# Designing a minibinder for a Sel1 repeat protein

A tyrosine stands out in this site on a Sel1 repeat family protein from Gammaproteobacteria: two helices and a loop of the starting minibinder converge on its ring.

Target sequence: MALSAVSVTPLAIASGSECDRLASIAADPDHQATPVDYGGIDGARVIEVCGQAVFEFPENGRYWVQLGRGYLKLDRGQAMLEAFEKARELQYPVAWFALAVVYHTGNGIPQADLSLAETLYQDAYRRGVGYAALGLARLYDEPESPFFDLEKSDVWQSRFDALFNRLG

Starting binder: MSESEKRIKKLAKELVELLKSGKATPNEVAKIAKEKTNSEDELRELIEELEKLKKEQDPETQKLIFQAIGLLALWYPWDYKPSRKN

In silico complex, binder last:
Amino acid sequence: MALSAVSVTPLAIASGSECDRLASIAADPDHQATPVDYGGIDGARVIEVCGQAVFEFPENGRYWVQLGRGYLKLDRGQAMLEAFEKARELQYPVAWFALAVVYHTGNGIPQADLSLAETLYQDAYRRGVGYAALGLARLYDEPESPFFDLEKSDVWQSRFDALFNRLG
Amino acid sequence: MSESEKRIKKLAKELVELLKSGKATPNEVAKIAKEKTNSEDELRELIEELEKLKKEQDPETQKLIFQAIGLLALWYPWDYKPSRKN
Repeated sequence: MALSAVSVTPLAIASGSECDRLASIAADPDHQATPVDYGGIDGARVIEVCGQAVFEFPENGRYWVQLGRGYLKLDRGQAMLEAFEKARELQYPVAWFALAVVYHTGNGIPQADLSLAETLYQDAYRRGVGYAALGLARLYDEPESPFFDLEKSDVWQSRFDALFNRLG
Repeated sequence: MSESEKRIKKLAKELVELLKSGKATPNEVAKIAKEKTNSEDELRELIEELEKLKKEQDPETQKLIFQAIGLLALWYPWDYKPSRKN
């Protein structure tokens, strides 16, 4: 104990575990707390708490992805992208999925990039992010897109369904 | 047409107007959509109505509607519940 054996309780509050509580991602196979859907994200609280978590644990990619969700919620697109990219640099698998969704939907960036989204989803899937299969199924099920391909969509939808049926 | 369907159709039109006028961002529209739908079925109906309305909009409004649907369909994953295949 650094100061007093009994007095360090407030300093022992782990910003990381609070970041997990506030912003855990259902799509993250390594989430450490009950997932919080996007509607339950308090962007300001997540930025504050997860910002502290990445300051204390800069090599933890999970906290960087969770921080990016806070930025997305507040329409802070560039900060969101930097956080997700940092998580990818740290090799955190769900970062590929998060970036894929960003480029798929265009949320937080000037323009969508479906070719990049496809590549990022494929990488996320190979890294164990099962939700990437759902992302690909939807990418291929957009009739006005050059990626429209119902056979591919059905394959990826089946892969997603099989993964979650095996786990449930 | 059920009362739920009438309400969802009206809601979809209101959300598109908020996006088109610049009074709400896709994030704000997605939040309103979640607050004003009472079930997974209603949200699915809303997304379908948004897709229909999107086709009739200018390209900039289409981008905004697409982004709102993206939030609802891919960032709000609670709408998909994995279950048995049957």

All structures here are computer models, and the effects on binding are predicted from those models rather than measured.

The tyrosine is target Y38. Binder N27 hydrogen-bonds to it, while binder L71, W75 and Y76 rest against it. W75 also reaches the target's hydrophobic L72, F84, A98 and V101. Each variant is built on, and compared with, the best design so far, called the working design.

## 1. K34->H

Taken alone, K34->H is predicted to make binding far tighter. The lysine, on binder helix 2, has no steady partner. Histidine hydrogen-bonds to target D37 and lies against G39 and G40, where the lack of side chains plausibly lets a flat ring approach closely. The binder also shifts, bringing its A30 onto target Y38, so the gain may not be purely local. H34 enters the working design.

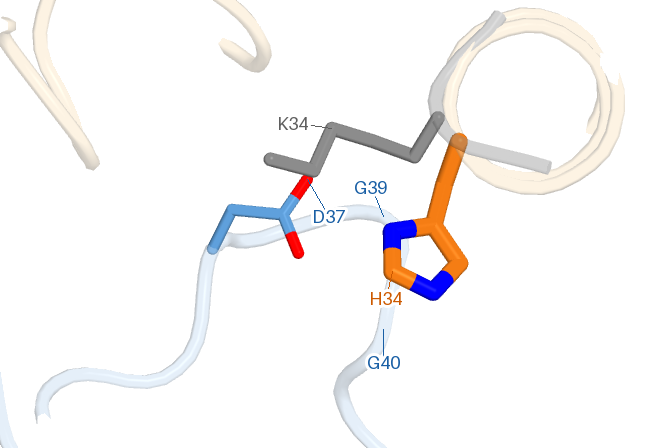
K34->H beside target D37, G39 and G40, with the old side chain gray, the new one orange and target residues blue. Only one of the repeated predictions is pictured each time, with dashes for its possible hydrogen bonds; some don't hold up in repeat predictions, and the text doesn't count them.

## 2. F66->S

If F66->S is introduced, the computed verdict is severe impairment. On helix 4, phenylalanine covers target H104, T105 and E142; with serine, the binder cannot be placed reliably. A small polar side chain probably leaves that surface uncovered. F66 stays.

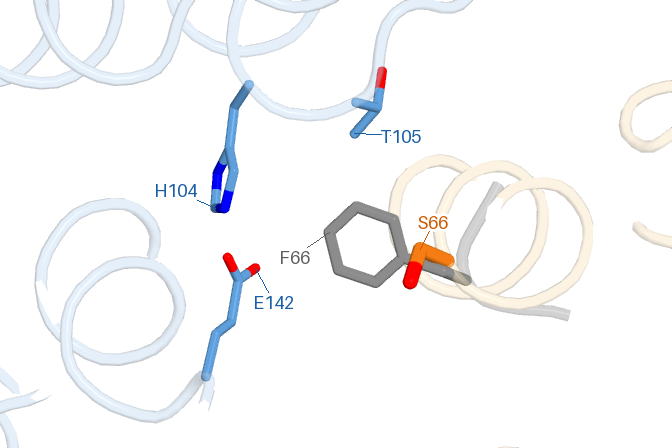
F66->S near target H104, T105 and E142.

## 3. L71->H and D79->P

With L71->H and D79->P, the binder is expected to lose much of its affinity. L71 fits against target Y38, L72 and N107, and the loop residue D79 hydrogen-bonds to target Y131. No dependable arrangement emerges for the variant. Histidine's polarity or proline's backbone constraint could be responsible, and both are dropped.

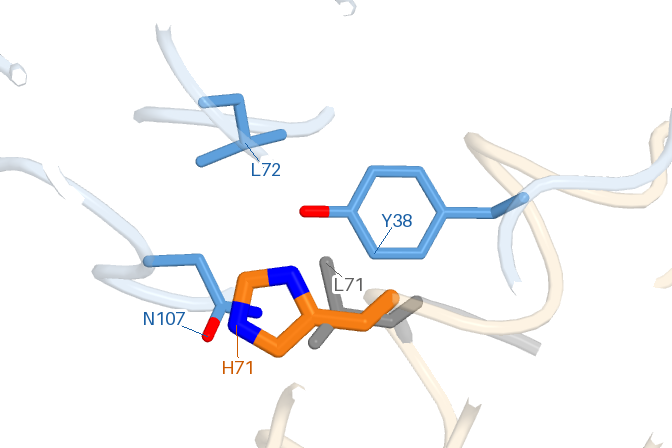
L71->H with target Y38, L72 and N107.

## 4. Y76->A, P77->V and Y80->H

The predicted effect of Y76->A, P77->V and Y80->H is much weaker binding. In the binder's loop, Y76 lies along target A26, P35, V36 and D37, and P77 meets Y131; Y80 has no steady partner here. The variant's position is uncertain. Lost surface or an altered loop shape might explain this, and the working design stands.

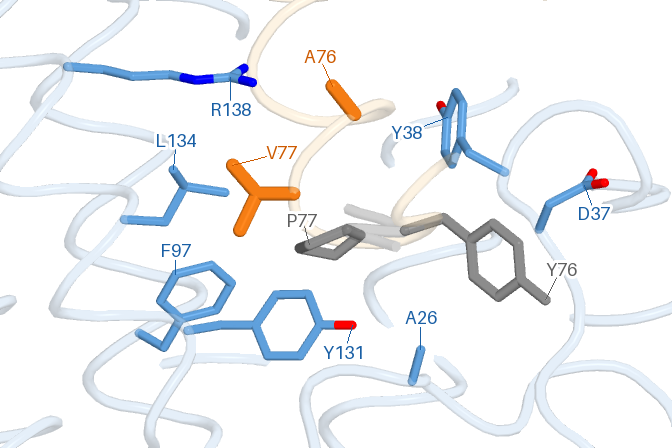
Y76->A and P77->V amid target A26, D37, Y38 and Y131.

## 5. Q67->K, A73->H and K81->Y

The complex carrying Q67->K, A73->H and K81->Y is modelled as far less stable. K67 preserves the glutamine's contacts with target N107. H73 presses on target R138, which alanine only grazes, and Y81 adds a hydrogen bond to that arginine. Binder Y76 slips off target P35, but the contacts hardly explain so large a loss. All three are discarded.

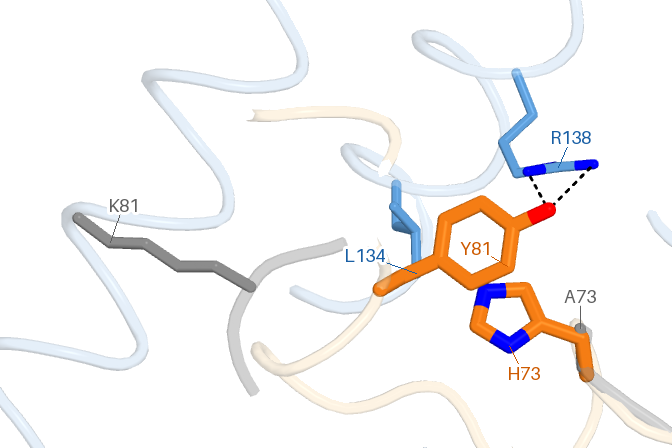
A73->H and K81->Y near target L134 and R138.

## 6. L71->V

For L71->V, the predicted consequence is a large loss of affinity. Leucine reaches target Y38, L72 and N107, whereas the valine variant has no trustworthy placement. Valine is also hydrophobic, but it is shorter and less comfortable in a helix, suggesting that shape matters here. L71 is retained.

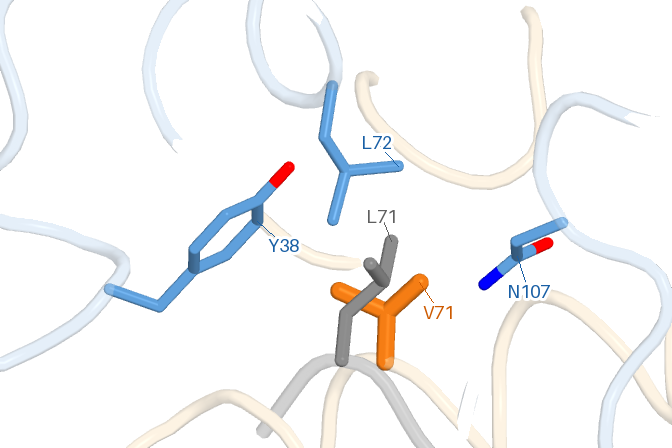
L71->V facing target Y38, L72 and N107.

## 7. A30->G, W75->Y and P77->Y

Taken together, A30->G, W75->Y and P77->Y may well leave binding far weaker, according to the model, which finds no convincing complex. A30 loses the methyl group that touches target Y38, and P77, against target Y131, gives way to a bulky ring. Tyrosine may underfill the pocket that W75 occupies among target R69, L72, F84, A98 and V101. The causes cannot be separated, and nothing is kept.

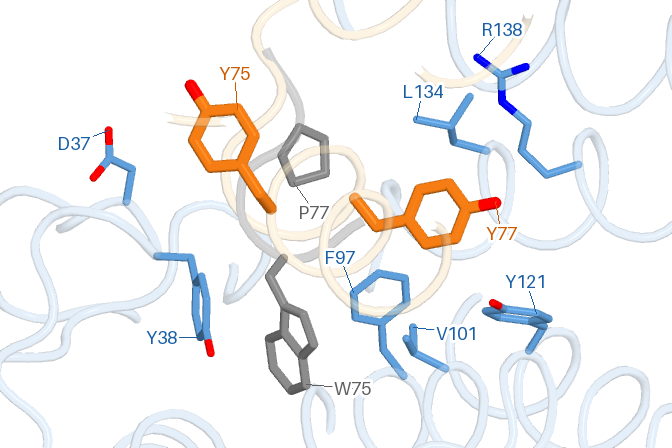
W75->Y and P77->Y among target Y38, F97, V101 and L134.

## 8. A30->Y and D79->K

If A30->Y and D79->K are introduced, binding is predicted to suffer greatly, and the binder's position becomes unclear. Tyrosine may crowd target Y38 where alanine fits, while lysine reverses the charge of the residue that hydrogen-bonds to target Y131. Neither is adopted.

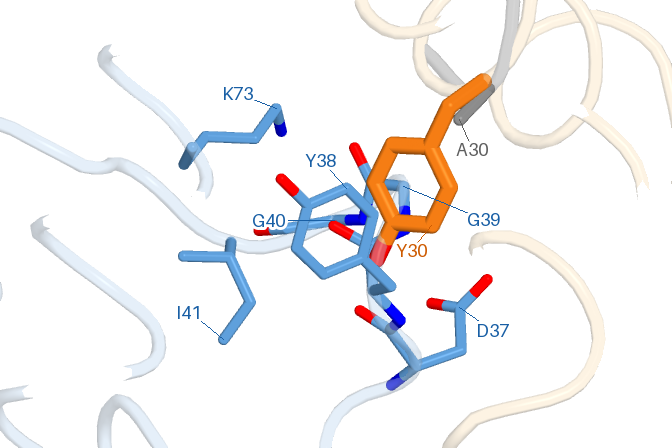
A30->Y near target D37, Y38, G39 and K73.

## 9. F66->L, L74->R and Y76->F

The variant with F66->L, L74->R and Y76->F is expected to lose affinity heavily, and it cannot be docked with confidence. L74 lies against target V101 and R138, so arginine would put a positive charge beside a hydrophobic residue and a like charge. Yet position 66 also loses its ring and position 76 its hydroxyl, so the blame is unassigned. The working design is unchanged.

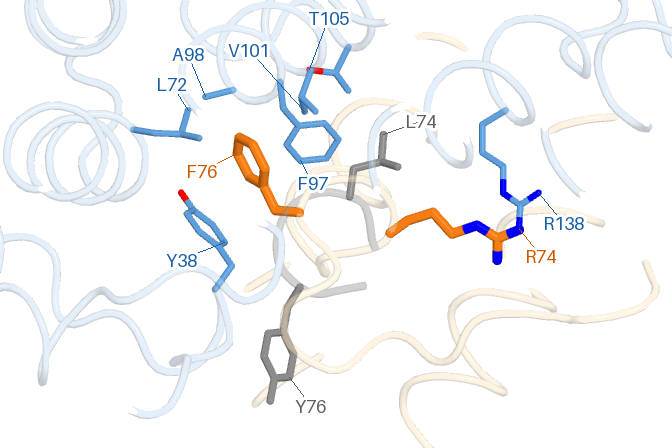
L74->R and Y76->F with target Y38, F97, V101 and R138.

## 10. Q67->E and D79->E

The expected effect of Q67->E and D79->E is that binding gets far weaker. E67 keeps the backbone hydrogen bond to target N107 but no longer nestles against it. E79 loses the bond to target Y131, perhaps through its extra length, and binder Y76 leaves target A26 and P35. Both substitutions are set aside.

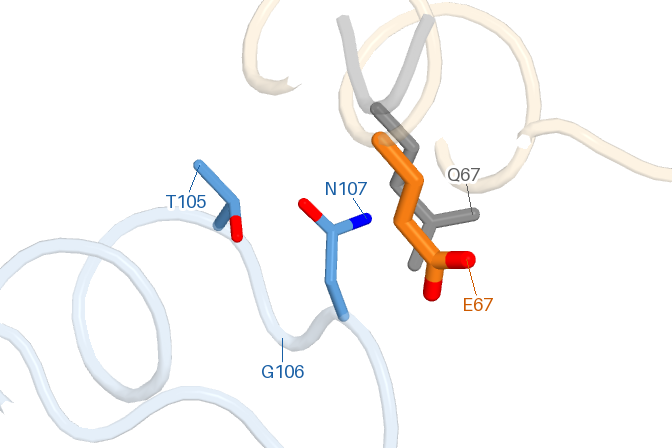
Q67->E beside target T105, G106 and N107.

## 11. K31->D and Q62->R

With K31->D and Q62->R, the modelled complex holds together more tightly. K31, on helix 2, merely brushes target G39, while aspartate forms a salt bridge with target K73. Position 62 only skims target E144 before and after. The new charge pair is the plausible source, although it is not tested alone, and binder N27 rearranges its contacts. Both substitutions are carried forward.

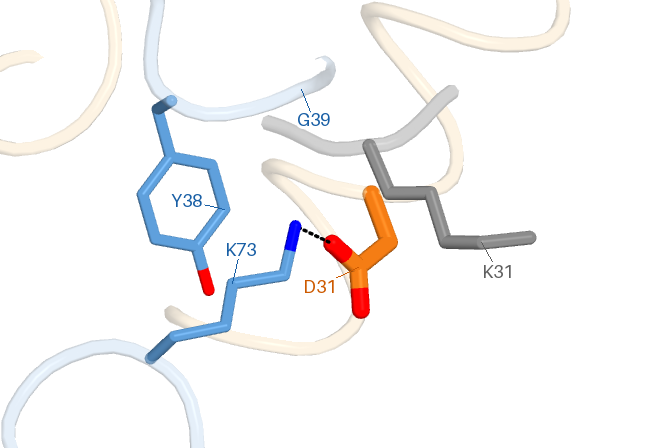
K31->D near target Y38, G39 and K73.

## 12. P82->R

For P82->R, the computed consequence is a loss of affinity. Neither residue at this helix 5 position holds steadily to the target. Elsewhere, binder R62 gains a salt bridge with target E144 and binder R84 leaves target L150. These contacts offer no clear explanation, and the variant is passed over.

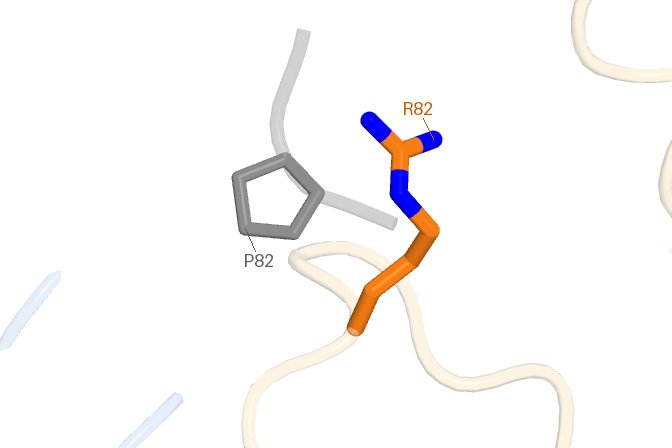
P82->R, with no target residue close enough to draw.

## 13. Y80->D

Taken alone, Y80->D may well weaken binding, by the model's estimate. In the current working design, Y80 rests on target L134 and R138 and hydrogen-bonds to D141. Aspartate keeps none of this, probably because it is too short and would carry a charge toward another aspartate. Y80 remains.

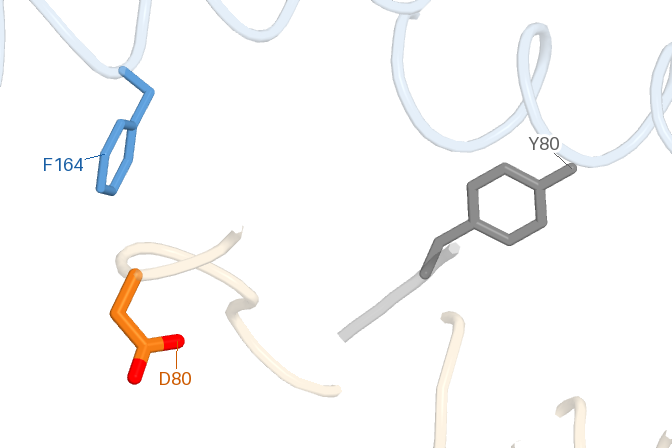
Y80->D with target F164.

## 14. K54->R, Y76->N and P82->R

If K54->R, Y76->N and P82->R are introduced, the predicted verdict is improvement. Y76 leans on target V36 and D37; asparagine instead hydrogen-bonds to the backbone of target Y38 and, through its own backbone, to Y131. The binder shifts, and its N27 regains a hydrogen bond to target D75.

Positions 54 and 82 have no steady partners before or after. Since P82->R alone is predicted to be unfavorable, N76 is the likeliest contributor, though this remains an inference. Its amide offers hydrogen bonding that the alanine and phenylalanine tried here cannot. All three join the working design.

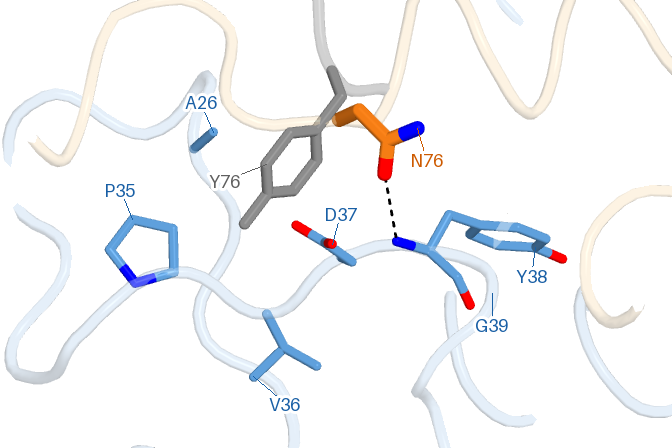
Y76->N beside target V36, D37, Y38 and G39.

## 15. D31->H and E51->I

The variant with D31->H and E51->I is expected to lose affinity. Both original acids form salt bridges, D31 with target K73 and E51, on helix 3, with target R138. H31 hydrogen-bonds to the backbone of target G39 instead, and I51 finds no steady partner. That exchange apparently fails to repay the lost charge pairing, so both acids stay.

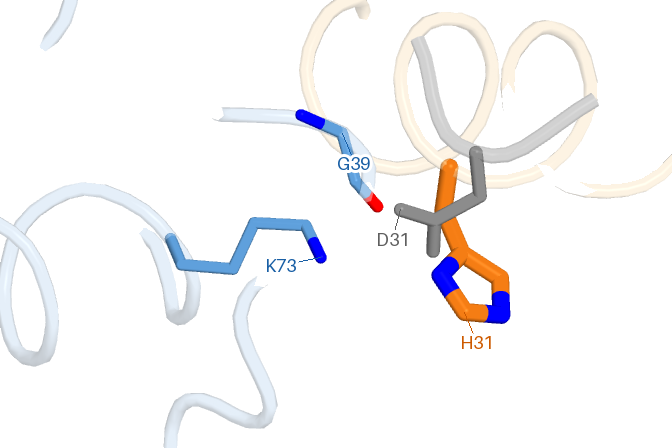
D31->H with target G39 and K73.

## 16. L71->Q, W75->Q and R82->F

The predicted effect of L71->Q, W75->Q and R82->F is far weaker binding, with no reliable placement. R82 has no steady partner, but L71 and W75 both meet target Y38 and L72, and W75 now extends to I25 and F97 as well. Polar glutamines probably suit this hydrophobic patch poorly. None is kept.

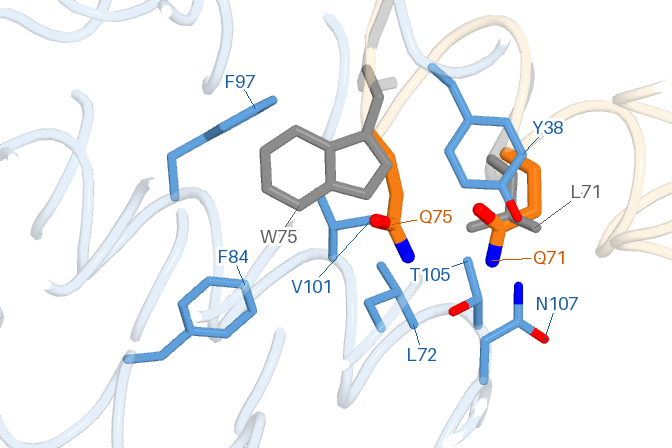
L71->Q and W75->Q among target Y38, L72, F84, F97 and V101.

## What this target wants from a binder

The best design overall is variant 14, which carries K31->D, K34->H, K54->R, Q62->R, Y76->N and P82->R. Its interface is confidently modelled, and it is predicted to bind far better than the start.

Final binder: MSESEKRIKKLAKELVELLKSGKATPNEVADIAHEKTNSEDELRELIEELEKLRKEQDPETRKLIFQAIGLLALWNPWDYKRSRKN

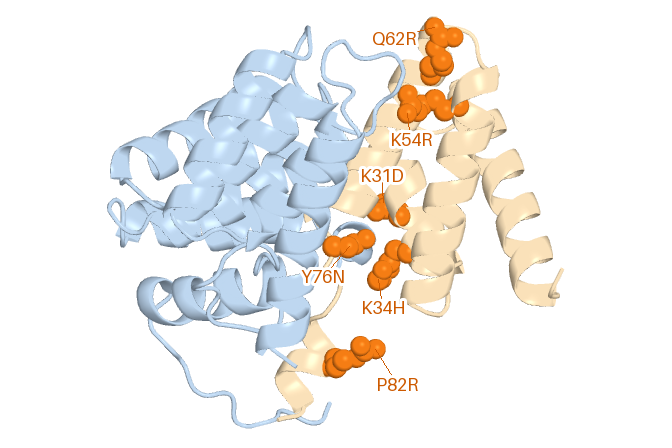
The final complex, with the target pale blue, the binder pale orange and side chains that differ from the start as orange spheres.

The predictions favor a hydrophobic core on binder helix 4: a large aromatic W75 in the pocket beside target Y38, the full reach of L71, a nonpolar L74 against target V101, and the ring of F66 over target H104 and T105. Of these, only F66 and L71 are tested singly.

Around that core, they favor matched polar partners. Binder H34 meets target D37 and the adjoining glycines, acids at 31 and 51 pair with target K73 and R138, and N27 and N76 hydrogen-bond to target Y38. A small A30 fits against the same tyrosine.

The models argue against shrinking the core residues, making them polar, removing the salt bridges or replacing Y80 with aspartate. Extra contacts around target R138 are no guarantee of a better predicted binder.